Side-chain swaps in a minibinder against a Corallococcus H-type lectin domain-containing protein

A tyrosine, lying on a strand between a glutamate and a pair of aspartates, was the most distinctive residue of the site. It belonged to the target, an H-type lectin domain-containing protein from Corallococcus, of which the sequence below may be a single domain. All structures and binding outcomes described here were computed, not measured.

Target sequence: MADVNPNEIRSSKDVPNIPVGESNRIVEAGGLTIRMGTIYAGGVTAANSPRVIPVRFGKRFASPPAVHLAVVSFDISGSSHRLGMSVMEVYDDSCVIHVSTWADTVIHGVWANWMAIGG

Starting binder, 76 residues: MRRRGARLVEMEEIEGSPEALIAKAIDIIKKENYKNAEYYEGDNLIDFFADKDDDSFLEIVVDKKKGKLYKQPKEN

In silico complex, binder last:
């Protein structure tokens, strides 16, 4: 942090991976918290694969939460619909999602919901 | 059969300390003449966005904990 020059690159206080039009829901029960949101990735091909997508939960969990993904919709071309999607890294406040494809497939877009569950 | 040229944009990975990777992200944005650069920073991840004229965009994700920088240009 200390070495980033604020005058050269403007800091944004908004969480960049909370999608427009999606609510960040908070459910607390039995010492667990659920945070939810969505992600988008596009322009994924074998030549530029994989893509990584940072997700910020909007809170710090006591330890890295469980993270689940659900595909909402996609726009894929090629001889087959080839989608790799997984959670790569999980931290107490964030995670990194991995999106990939192979062969002649082009992922023009994929939309997915994420859900983080933890204490 | 003749193939049309497609713009292929590869994601690049760079390893280093968090401080060096943040400096590298800024250097890439400046040296490649990206504009309207913004960053979003948390304890473990910092995310840079920038664009050029036209529809060229760049995202750089720095995973401070893993020591990795992901340079992710986007084509239209």
């Amino acid at each position: 942090m200390a070495d980033v020059n604020p005058n050269e690159i403007r800091s944004s206080k908004d969480v960049p991976n909370i999608p427009v039009g999606e609510s960040n829901r908070i459910v607390e029960a039995g010492g667990l918290t659920i945070r939810m949101g969505t992600i988008y990735a596009g322009g994924v091909t074998a030549a530029n694969s994989p893509r990584v997508i940072p997700v910020r939960f909007g809170k710090r969990f006591a330890s890295p939460p469980a993270v689940h993904l659900a595909v909402v919709s996609f726009d894929i071309s090629g001889s087959s619909h080839r989608l790799g999607m997984s959670v790569m890294e999980v931290y107490d406040d964030s995670c990194v999602i991995h999106v990939s494809t192979w062969a002649d497939t082009v992922i023009h877009g994929v939309w997915a919901n994420w859900m983080a569950i933890g204490g | 059969m003749r193939r049309r040229g497609a713009r292929l944009v590869e994601m690049e990975e760079i390893e280093g300390s968090p401080e060096a990777l943040i400096a590298k992200a800024i250097d890439i944005i400046k040296k490649e003449n990206y504009k309207n650069a913004e960053y979003y920073e948390g304890d473990n991840l910092i995310d840079f966005f920038a664009d050029k004229d036209d529809d060229s965009f760049l995202e750089i994700v720095v995973d401070k904990k893993k020591g990795k920088l992901y340079k992710q240009p986007k084509e239209n």

In the starting model, binder N44, D63 and K65 surrounded that tyrosine, target Y91. Binder L45, D47, V61, Y70 and Q72 lay across a patch containing target V52, P54 and V96. Binder D43 and K66 formed salt bridges with target R60 and E89, respectively, and binder A37 and Y39 made backbone hydrogen bonds near the target's N-terminus. Each trial applied several binder swaps to the best design so far.

Trial 1. With E10K and P18A, predicted binding came out stronger than for the starting design. Loop residue 10 had grazed target A47 and N48, and as lysine it grazed N48, S49 and R51. Helix residue 18 made no lasting contact in either form. The binder shifted, its M11 backbone gaining a hydrogen bond to target S49 and its L45 reaching target Y91. The light contacts at the swapped positions did not explain the gain. Both swaps were carried forward.

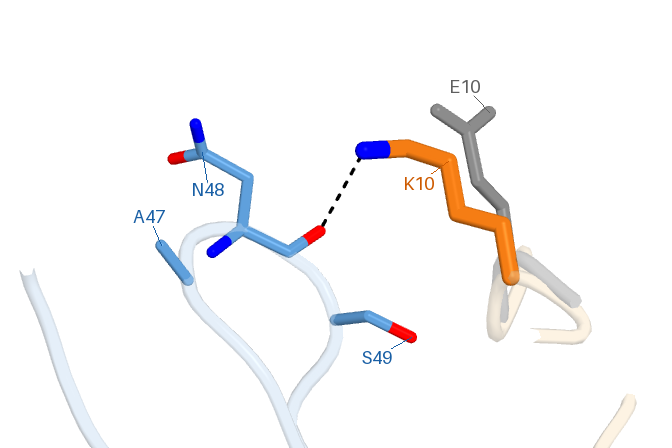
E10K beside target A47, N48 and S49, with the old side chain gray, the new one orange and target residues blue. In every panel, a dashed line is a polar contact in that particular model; the text counts only contacts that most of the models share.

Trial 2. For the K10A and I29T variant, binding was expected to be weaker than for the best design so far. Alanine at position 10 kept only a faint contact with target N48, and helix residue 29 stayed clear of the target. The binder moved, losing the hydrogen bond from its M11 to target S49 and the backbone pairing of its A37 and Y39 with target R10. Those losses may have accounted for the decline. Neither swap was kept.

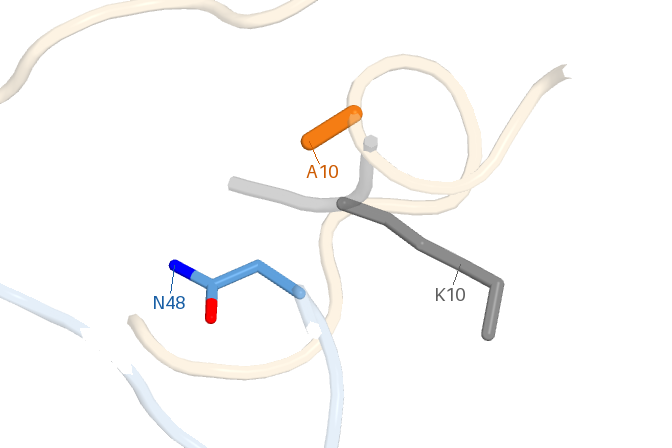
K10A near target N48, with the old binder overlaid on the new pose.

Trial 3. R3W, A6G and Y40D left predicted binding essentially unchanged. Loop residue 3 remained away from the target, and residue 6 lost a marginal contact with target H108. On the binder's second strand, D40 preserved the tyrosine's contact and backbone hydrogen bond with target R56 and added a salt bridge to it. Binder Y39 lost contact with target S11. The new charge pair brought no net benefit in this combination, and the swaps were set aside.

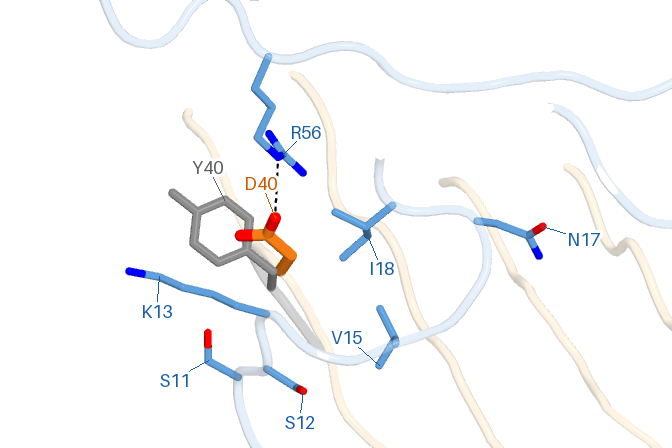
Y40D with target S11, S12, K13, V15, N17, I18 and R56.

Trial 4. G5S and N44Y appeared to leave predicted affinity higher. Loop residue 5 had no stable contact before or after. Binder N44, also in a loop, had rested on target Y91 and hydrogen-bonded to D92 and D93. The tyrosine lay against both Y91 and D93, kept a bond to D92 and added one to target R60, while binder K10 settled against target S49. A ring offering both surface and a hydroxyl plausibly suited this mixed aromatic and charged patch, although it was not tested alone. Both swaps were carried forward.

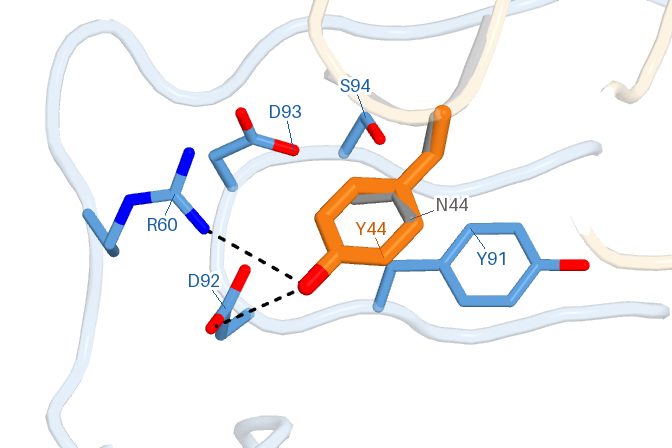
N44Y among target R60, Y91, D92, D93 and S94.

Trial 5. With Y40Q and V61G, predicted binding came out much weaker than for the best design so far. Binder Y40 had contacted target S12, I18 and R56, and V61, on the fourth strand, had covered target V52 and P54. The variant could not be placed reliably, so its contacts were unknown. Since aspartate had been tolerated at position 40, the glycine was the likelier cause: it removes a nonpolar side chain and tends to destabilize strands. Both swaps were discarded.

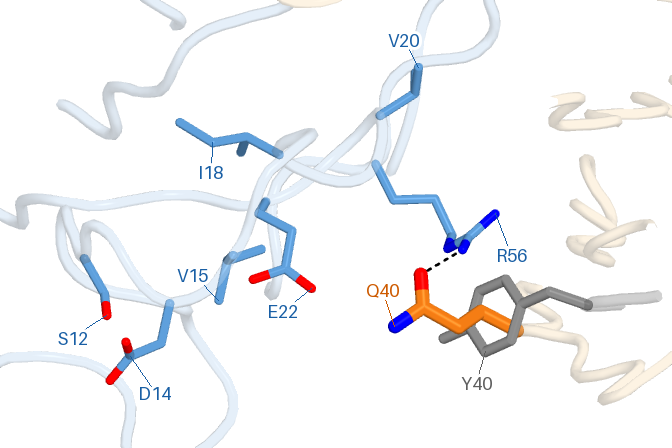
Y40Q with target S12, D14, V15, I18, V20, E22 and R56.

Trial 6. For the K30R and Y44I variant, binding was expected to be far weaker, and no dependable binding mode emerged. Helix residue K30 had not engaged the target, whereas binder Y44 had bonded to target R60 and D92 and lain against Y91 and D93. Unlike asparagine and tyrosine, isoleucine cannot form side-chain hydrogen bonds, which probably made it a poor partner for these charged residues. The swaps were dropped.

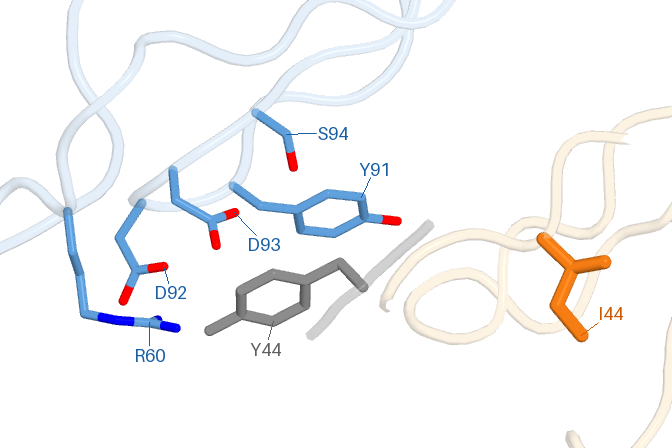
Y44I near target R60, Y91, D92, D93 and S94, with the variant overlaid on the earlier design's pose.

Trial 7. E38D, L45I and K65E sharply weakened predicted binding. Binder L45, on the third strand, had contacted target P54, Y91, S94 and V96, with a backbone hydrogen bond to R56. In a shifted pose, isoleucine retained only Y91 and V96, suggesting that branching nearer the backbone fitted less well. Binder residue 38 exchanged light contacts with target I9, R10 and S12 for one with P16. Residue 65 still touched target Y91, but now brought negative charge to an acidic neighborhood. None of the swaps was retained.

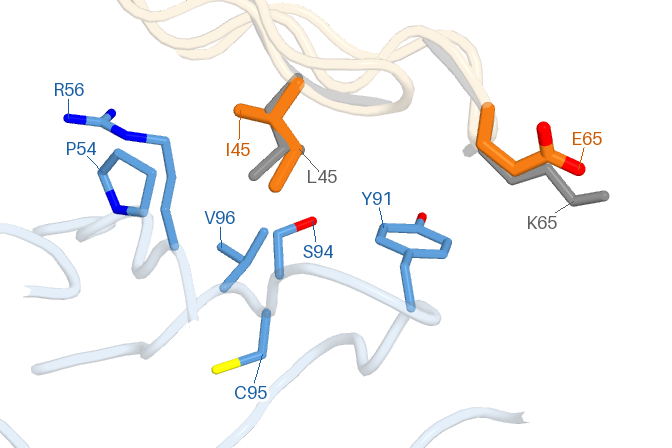
L45I and K65E with target P54, R56, Y91, S94, C95 and V96.

Trial 8. K10H and D63W appeared to leave predicted affinity far lower, with the binder's position unresolved. Binder K10 had leaned on target S49, and D63, on the fourth strand, had both touched and hydrogen-bonded to target Y91. Tryptophan is much bulkier and lacks the carboxylate that could accept a bond from the tyrosine hydroxyl. That was a plausible cause, though the histidine may have contributed. Neither swap was kept.

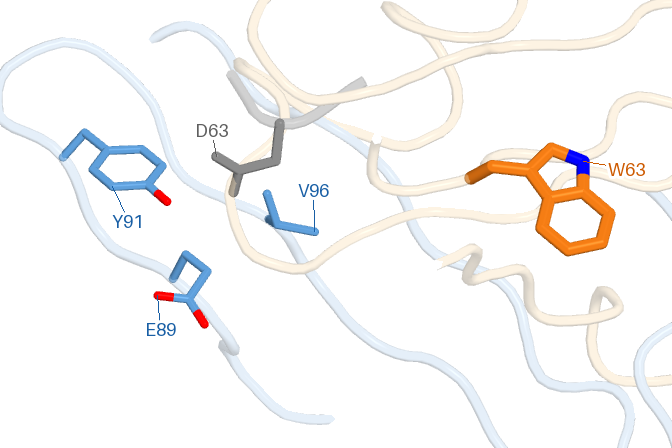
D63W near target E89, Y91 and V96, with the variant overlaid on the earlier design's pose.

Trial 9. With L45E and Q72N, predicted binding came out much weaker, and the model gave no trustworthy complex. Glutamate would put a charge where leucine had sat among target P54, Y91, S94 and V96, a largely nonpolar setting. Binder Q72, on the fifth strand, had lain against target R51 and V52 and bonded to the V52 backbone, which the shorter asparagine might not reach. Either change could have been responsible, and both were discarded.

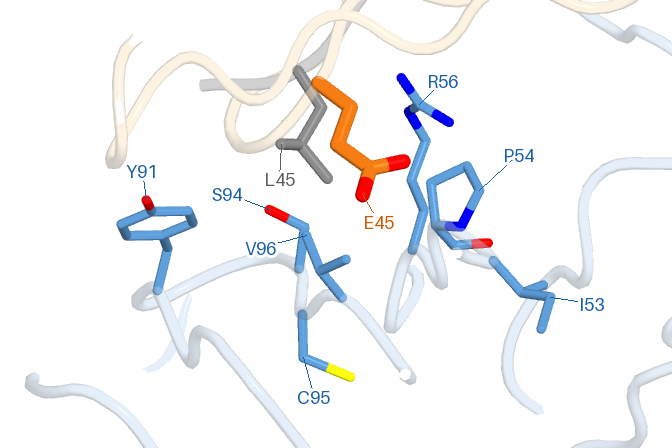
L45E near target I53, P54, R56, Y91, S94, C95 and V96, with the variant overlaid on the earlier design's pose.

Trial 10. For the F48Y and P73V variant, binding was expected to be weaker. Binder F48, on the third strand, had brushed target I9, and the backbone of P73, on the fifth, had bonded to target R51. Neither replacement held a contact. Binder V61 also lost target V52, Q72 lost R51 and K10 lost S49. Binder Y70 gained target M88, but K74 came near the like-charged target R51. The fifth strand seemed less well seated, and the swaps were dropped.

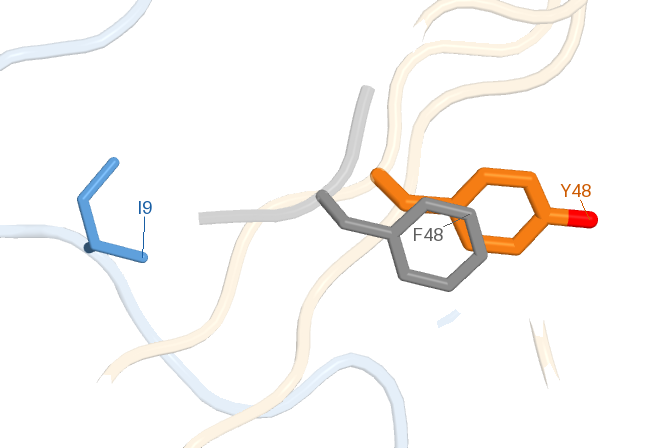
F48Y near target I9.

Trial 11. D27E, Y40E and K74L left predicted binding about where it was. Helix residue 27 stayed off the interface. Binder E40 gave up the tyrosine's contacts with target S12 and I18, but formed a salt bridge and backbone bond with R56 and a hydrogen bond with N17. Fifth-strand residue 74 went from skimming target G42 and G43 to skimming R51. As the binder shifted, its L8 backbone bonded to target G42 and N48, while its contacts with target S49 and that of V61 with target V52 lapsed. Gains and losses apparently balanced, and the swaps were not kept.

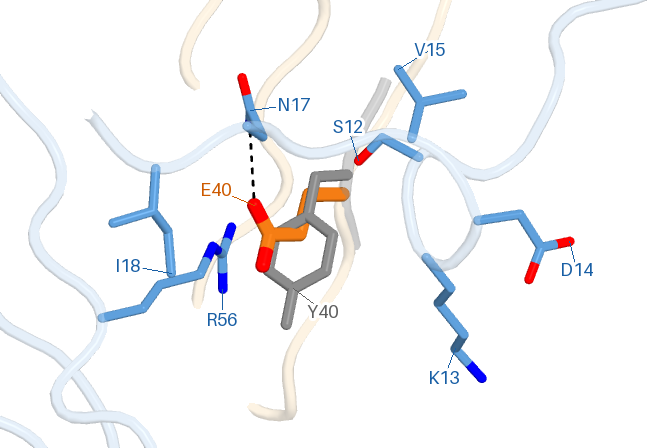
Y40E with target S12, K13, D14, V15, N17, I18 and R56.

Trial 12. F49E and E59I appeared to leave predicted affinity much lower, and the variant had no reliable placement. Binder F49, on the third strand, had rested against target I18, a nonpolar contact poorly suited to glutamate. Binder E59, on the fourth, had only grazed target V52 and P54. Damage to the binder's own sheet was also possible, but the contacts could not settle this. Both swaps were discarded.

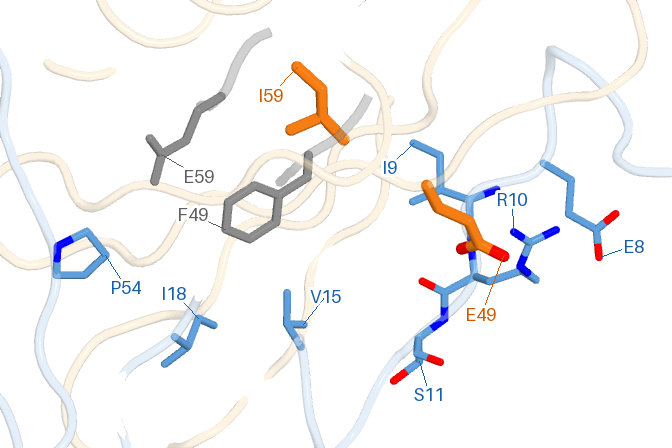
F49E and E59I near target E8, I9, R10, S11, V15, I18 and P54, with the variant overlaid on the earlier design's pose.

Trial 13. With M11G, I46L and D47L, predicted binding came out far weaker, without a credible docked structure. Binder loop residue M11 had covered target P50 and bonded through its backbone to S49. On the third strand, I46 had brushed target R56, and D47 had contacted target I18 and P54. Glycine would forfeit the side chain over P50 and might loosen the loop, but the three effects could not be separated. None was carried forward.

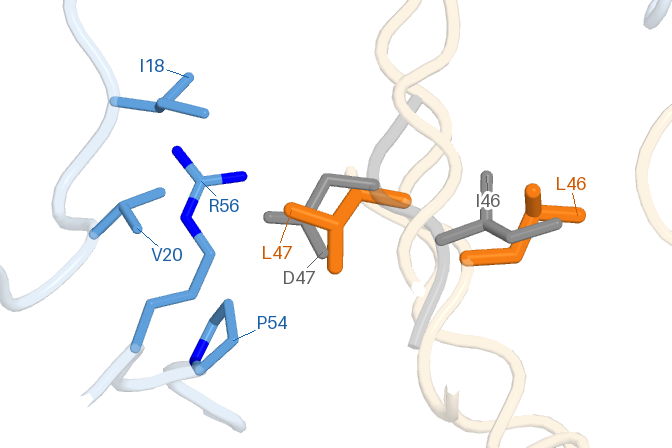
D47L and I46L with target I18, V20, P54 and R56.

Trial 14. For the I26L and E59D variant, binding was expected to be weaker. Helix residue 26 contacted target I9 as either isoleucine or leucine. Shortening residue 59 removed its slight contacts with target V52 and P54, and binder K10 lost target S49. These small changes explained the decline only loosely. The swaps were set aside.

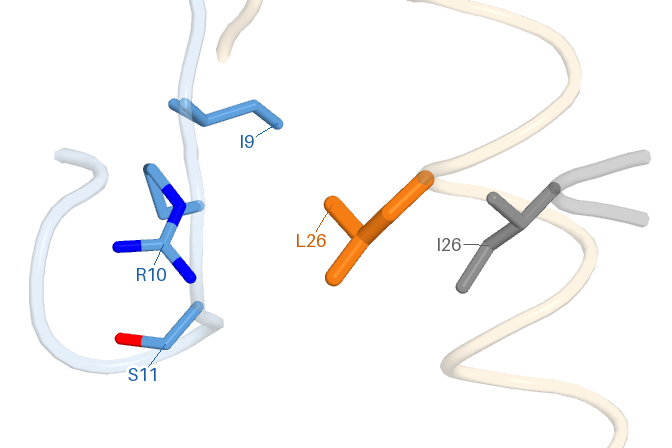
I26L with target I9, R10 and S11.

Trial 15. I29A and Q72M greatly weakened predicted binding. Helix residue 29 lost a faint contact with target I9. Binder M72 still touched target V52 but lacked the glutamine's hydrogen bond to that backbone and its contact with R51. The pose shifted, and binder Y44 lost its bond to target R60. Together with trial 9, this suggested that position 72 needed both the length and the amide of glutamine, although neither replacement was tested alone. Both swaps were dropped.

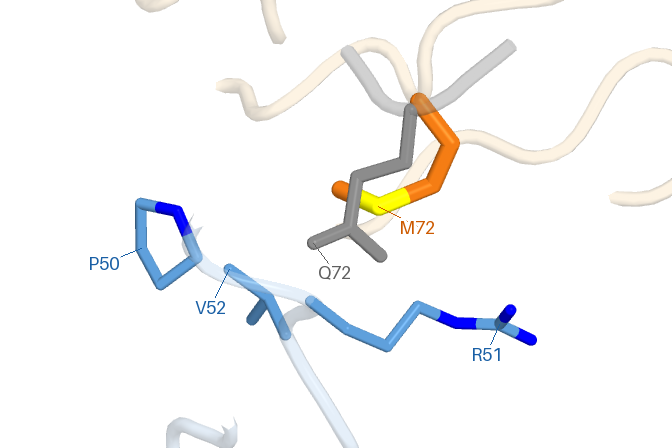
Q72M with target P50, R51 and V52.

Trial 16. I26G and K74N appeared to leave predicted affinity lower. Glycine at position 26 removed the contact with target I9, and residue 74 traded a light touch on target G42 and G43 for one on R51. The binder adopted a different pose. Losing a nonpolar side chain and placing glycine in a helix may both have played a part. Neither swap was kept.

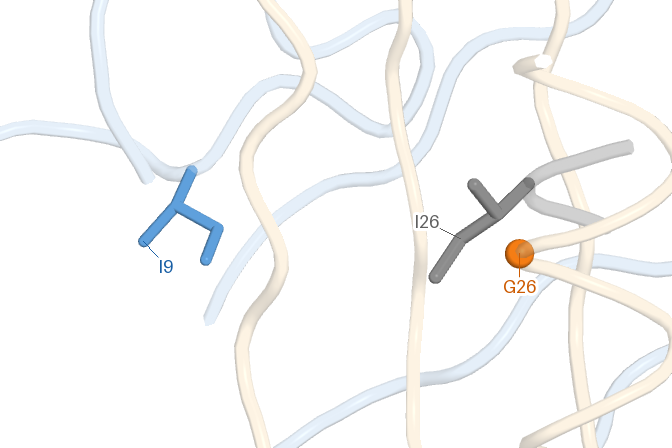
I26G near target I9.

Trial 17. With A6G, K30S and K74L, predicted binding came out stronger than for the best design so far. Binder G6 now grazed target Y40 and G42, and residue 30 still made no lasting contact. Binder L74 lay against target R51, offering an uncharged surface where lysine would risk repulsion. The binder shifted, bringing its R7 onto target G43 and bonding its L8 backbone to target G42 and N48. In exchange, its K10 and M11 lost target S49, and V61 lost target V52. The same L8 bonds had accompanied K74L in trial 11, hinting that leucine encouraged this arrangement. However, both K74L and A6G had appeared in neutral combinations, so the gain could not be assigned to one swap. All three were carried forward.

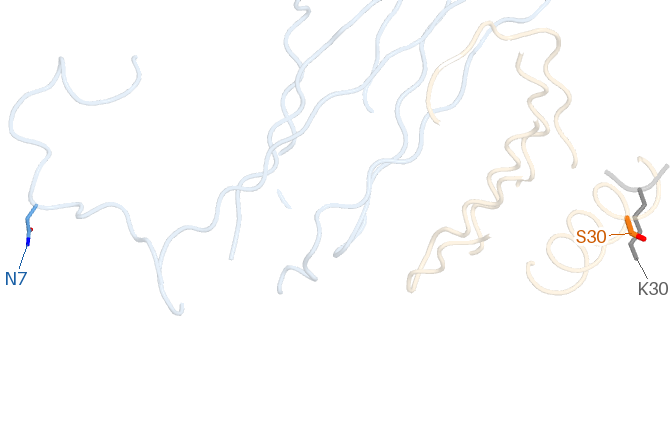
K30S near target N7.

Trial 18. For the S30K, Y40E and E59F variant, binding was expected to be much weaker, and no convincing complex was obtained. Binder S30 had been off the interface, Y40 had rested on target R56, and E59 had by now formed a salt bridge with target R51. Lysine at 30 and glutamate at 40 had been tolerated together in trial 11. The likeliest cause was therefore the phenylalanine, which added bulk and could not pair with the arginine. The swaps were discarded.

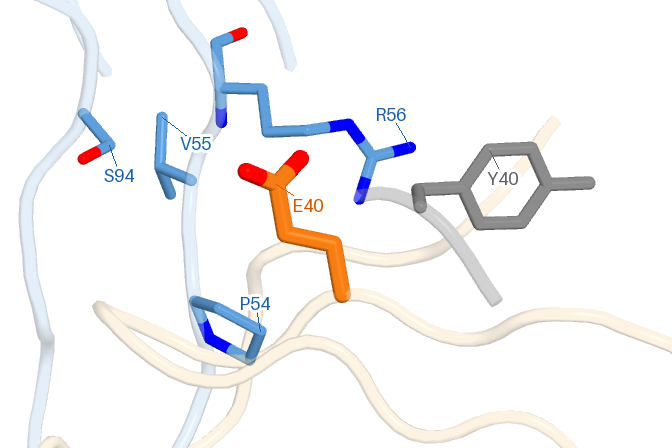
Y40E near target P54, V55, R56 and S94, with the variant overlaid on the earlier design's pose.

The best design overall came from trial 17 and carried G5S, A6G, E10K, P18A, K30S, N44Y and K74L. It was predicted to bind far more strongly than the starting design, with a confidently modelled interface.

Final binder: MRRRSGRLVKMEEIEGSAEALIAKAIDIISKENYKNAEYYEGDYLIDFFADKDDDSFLEIVVDKKKGKLYKQPLEN

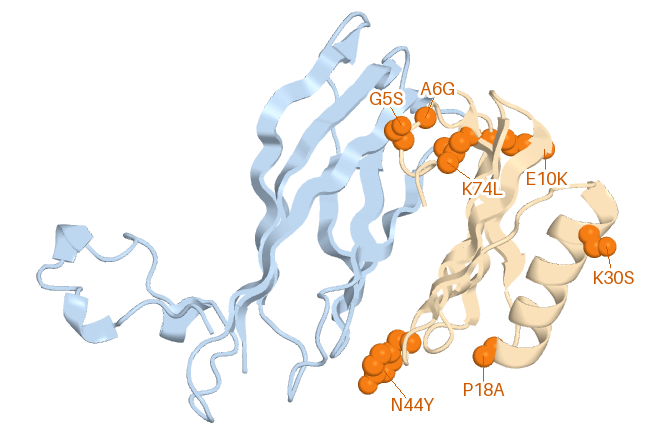
The final complex, with the target pale blue, the binder pale orange and side chains that differ from the start shown as orange spheres.

The predictions favored a binder that enclosed target Y91 and covered the neighboring nonpolar patch, though every inference rested on swaps made in groups. Around Y91, the preferred binder residues were a hydrogen-bonding aromatic at 44, a small hydrogen-bond acceptor at 63 and lysine at 65. Leucine at 45 spanned target P54, Y91, S94 and V96, with valine at 61 also covering P54. Glutamine at 72 bonded to the target V52 backbone, and leucine at 74 lay against target R51. The binder's N-terminal loop added backbone bonds from L8 to target G42 and N48, and placed M11 over target P50. Binder D43, E59 and K66 complemented target R60, R51 and E89, respectively.

The predictions disfavored variants with isoleucine at binder position 44, isoleucine or glutamate at 45, tryptophan at 63, or any tested replacement of E59 or Q72. Variants that put glycine in place of M11, I26 or V61, or glutamate in place of F49, also fared worse. An acid at binder position 40 could pair with target R56, but no variant carrying one improved predicted binding.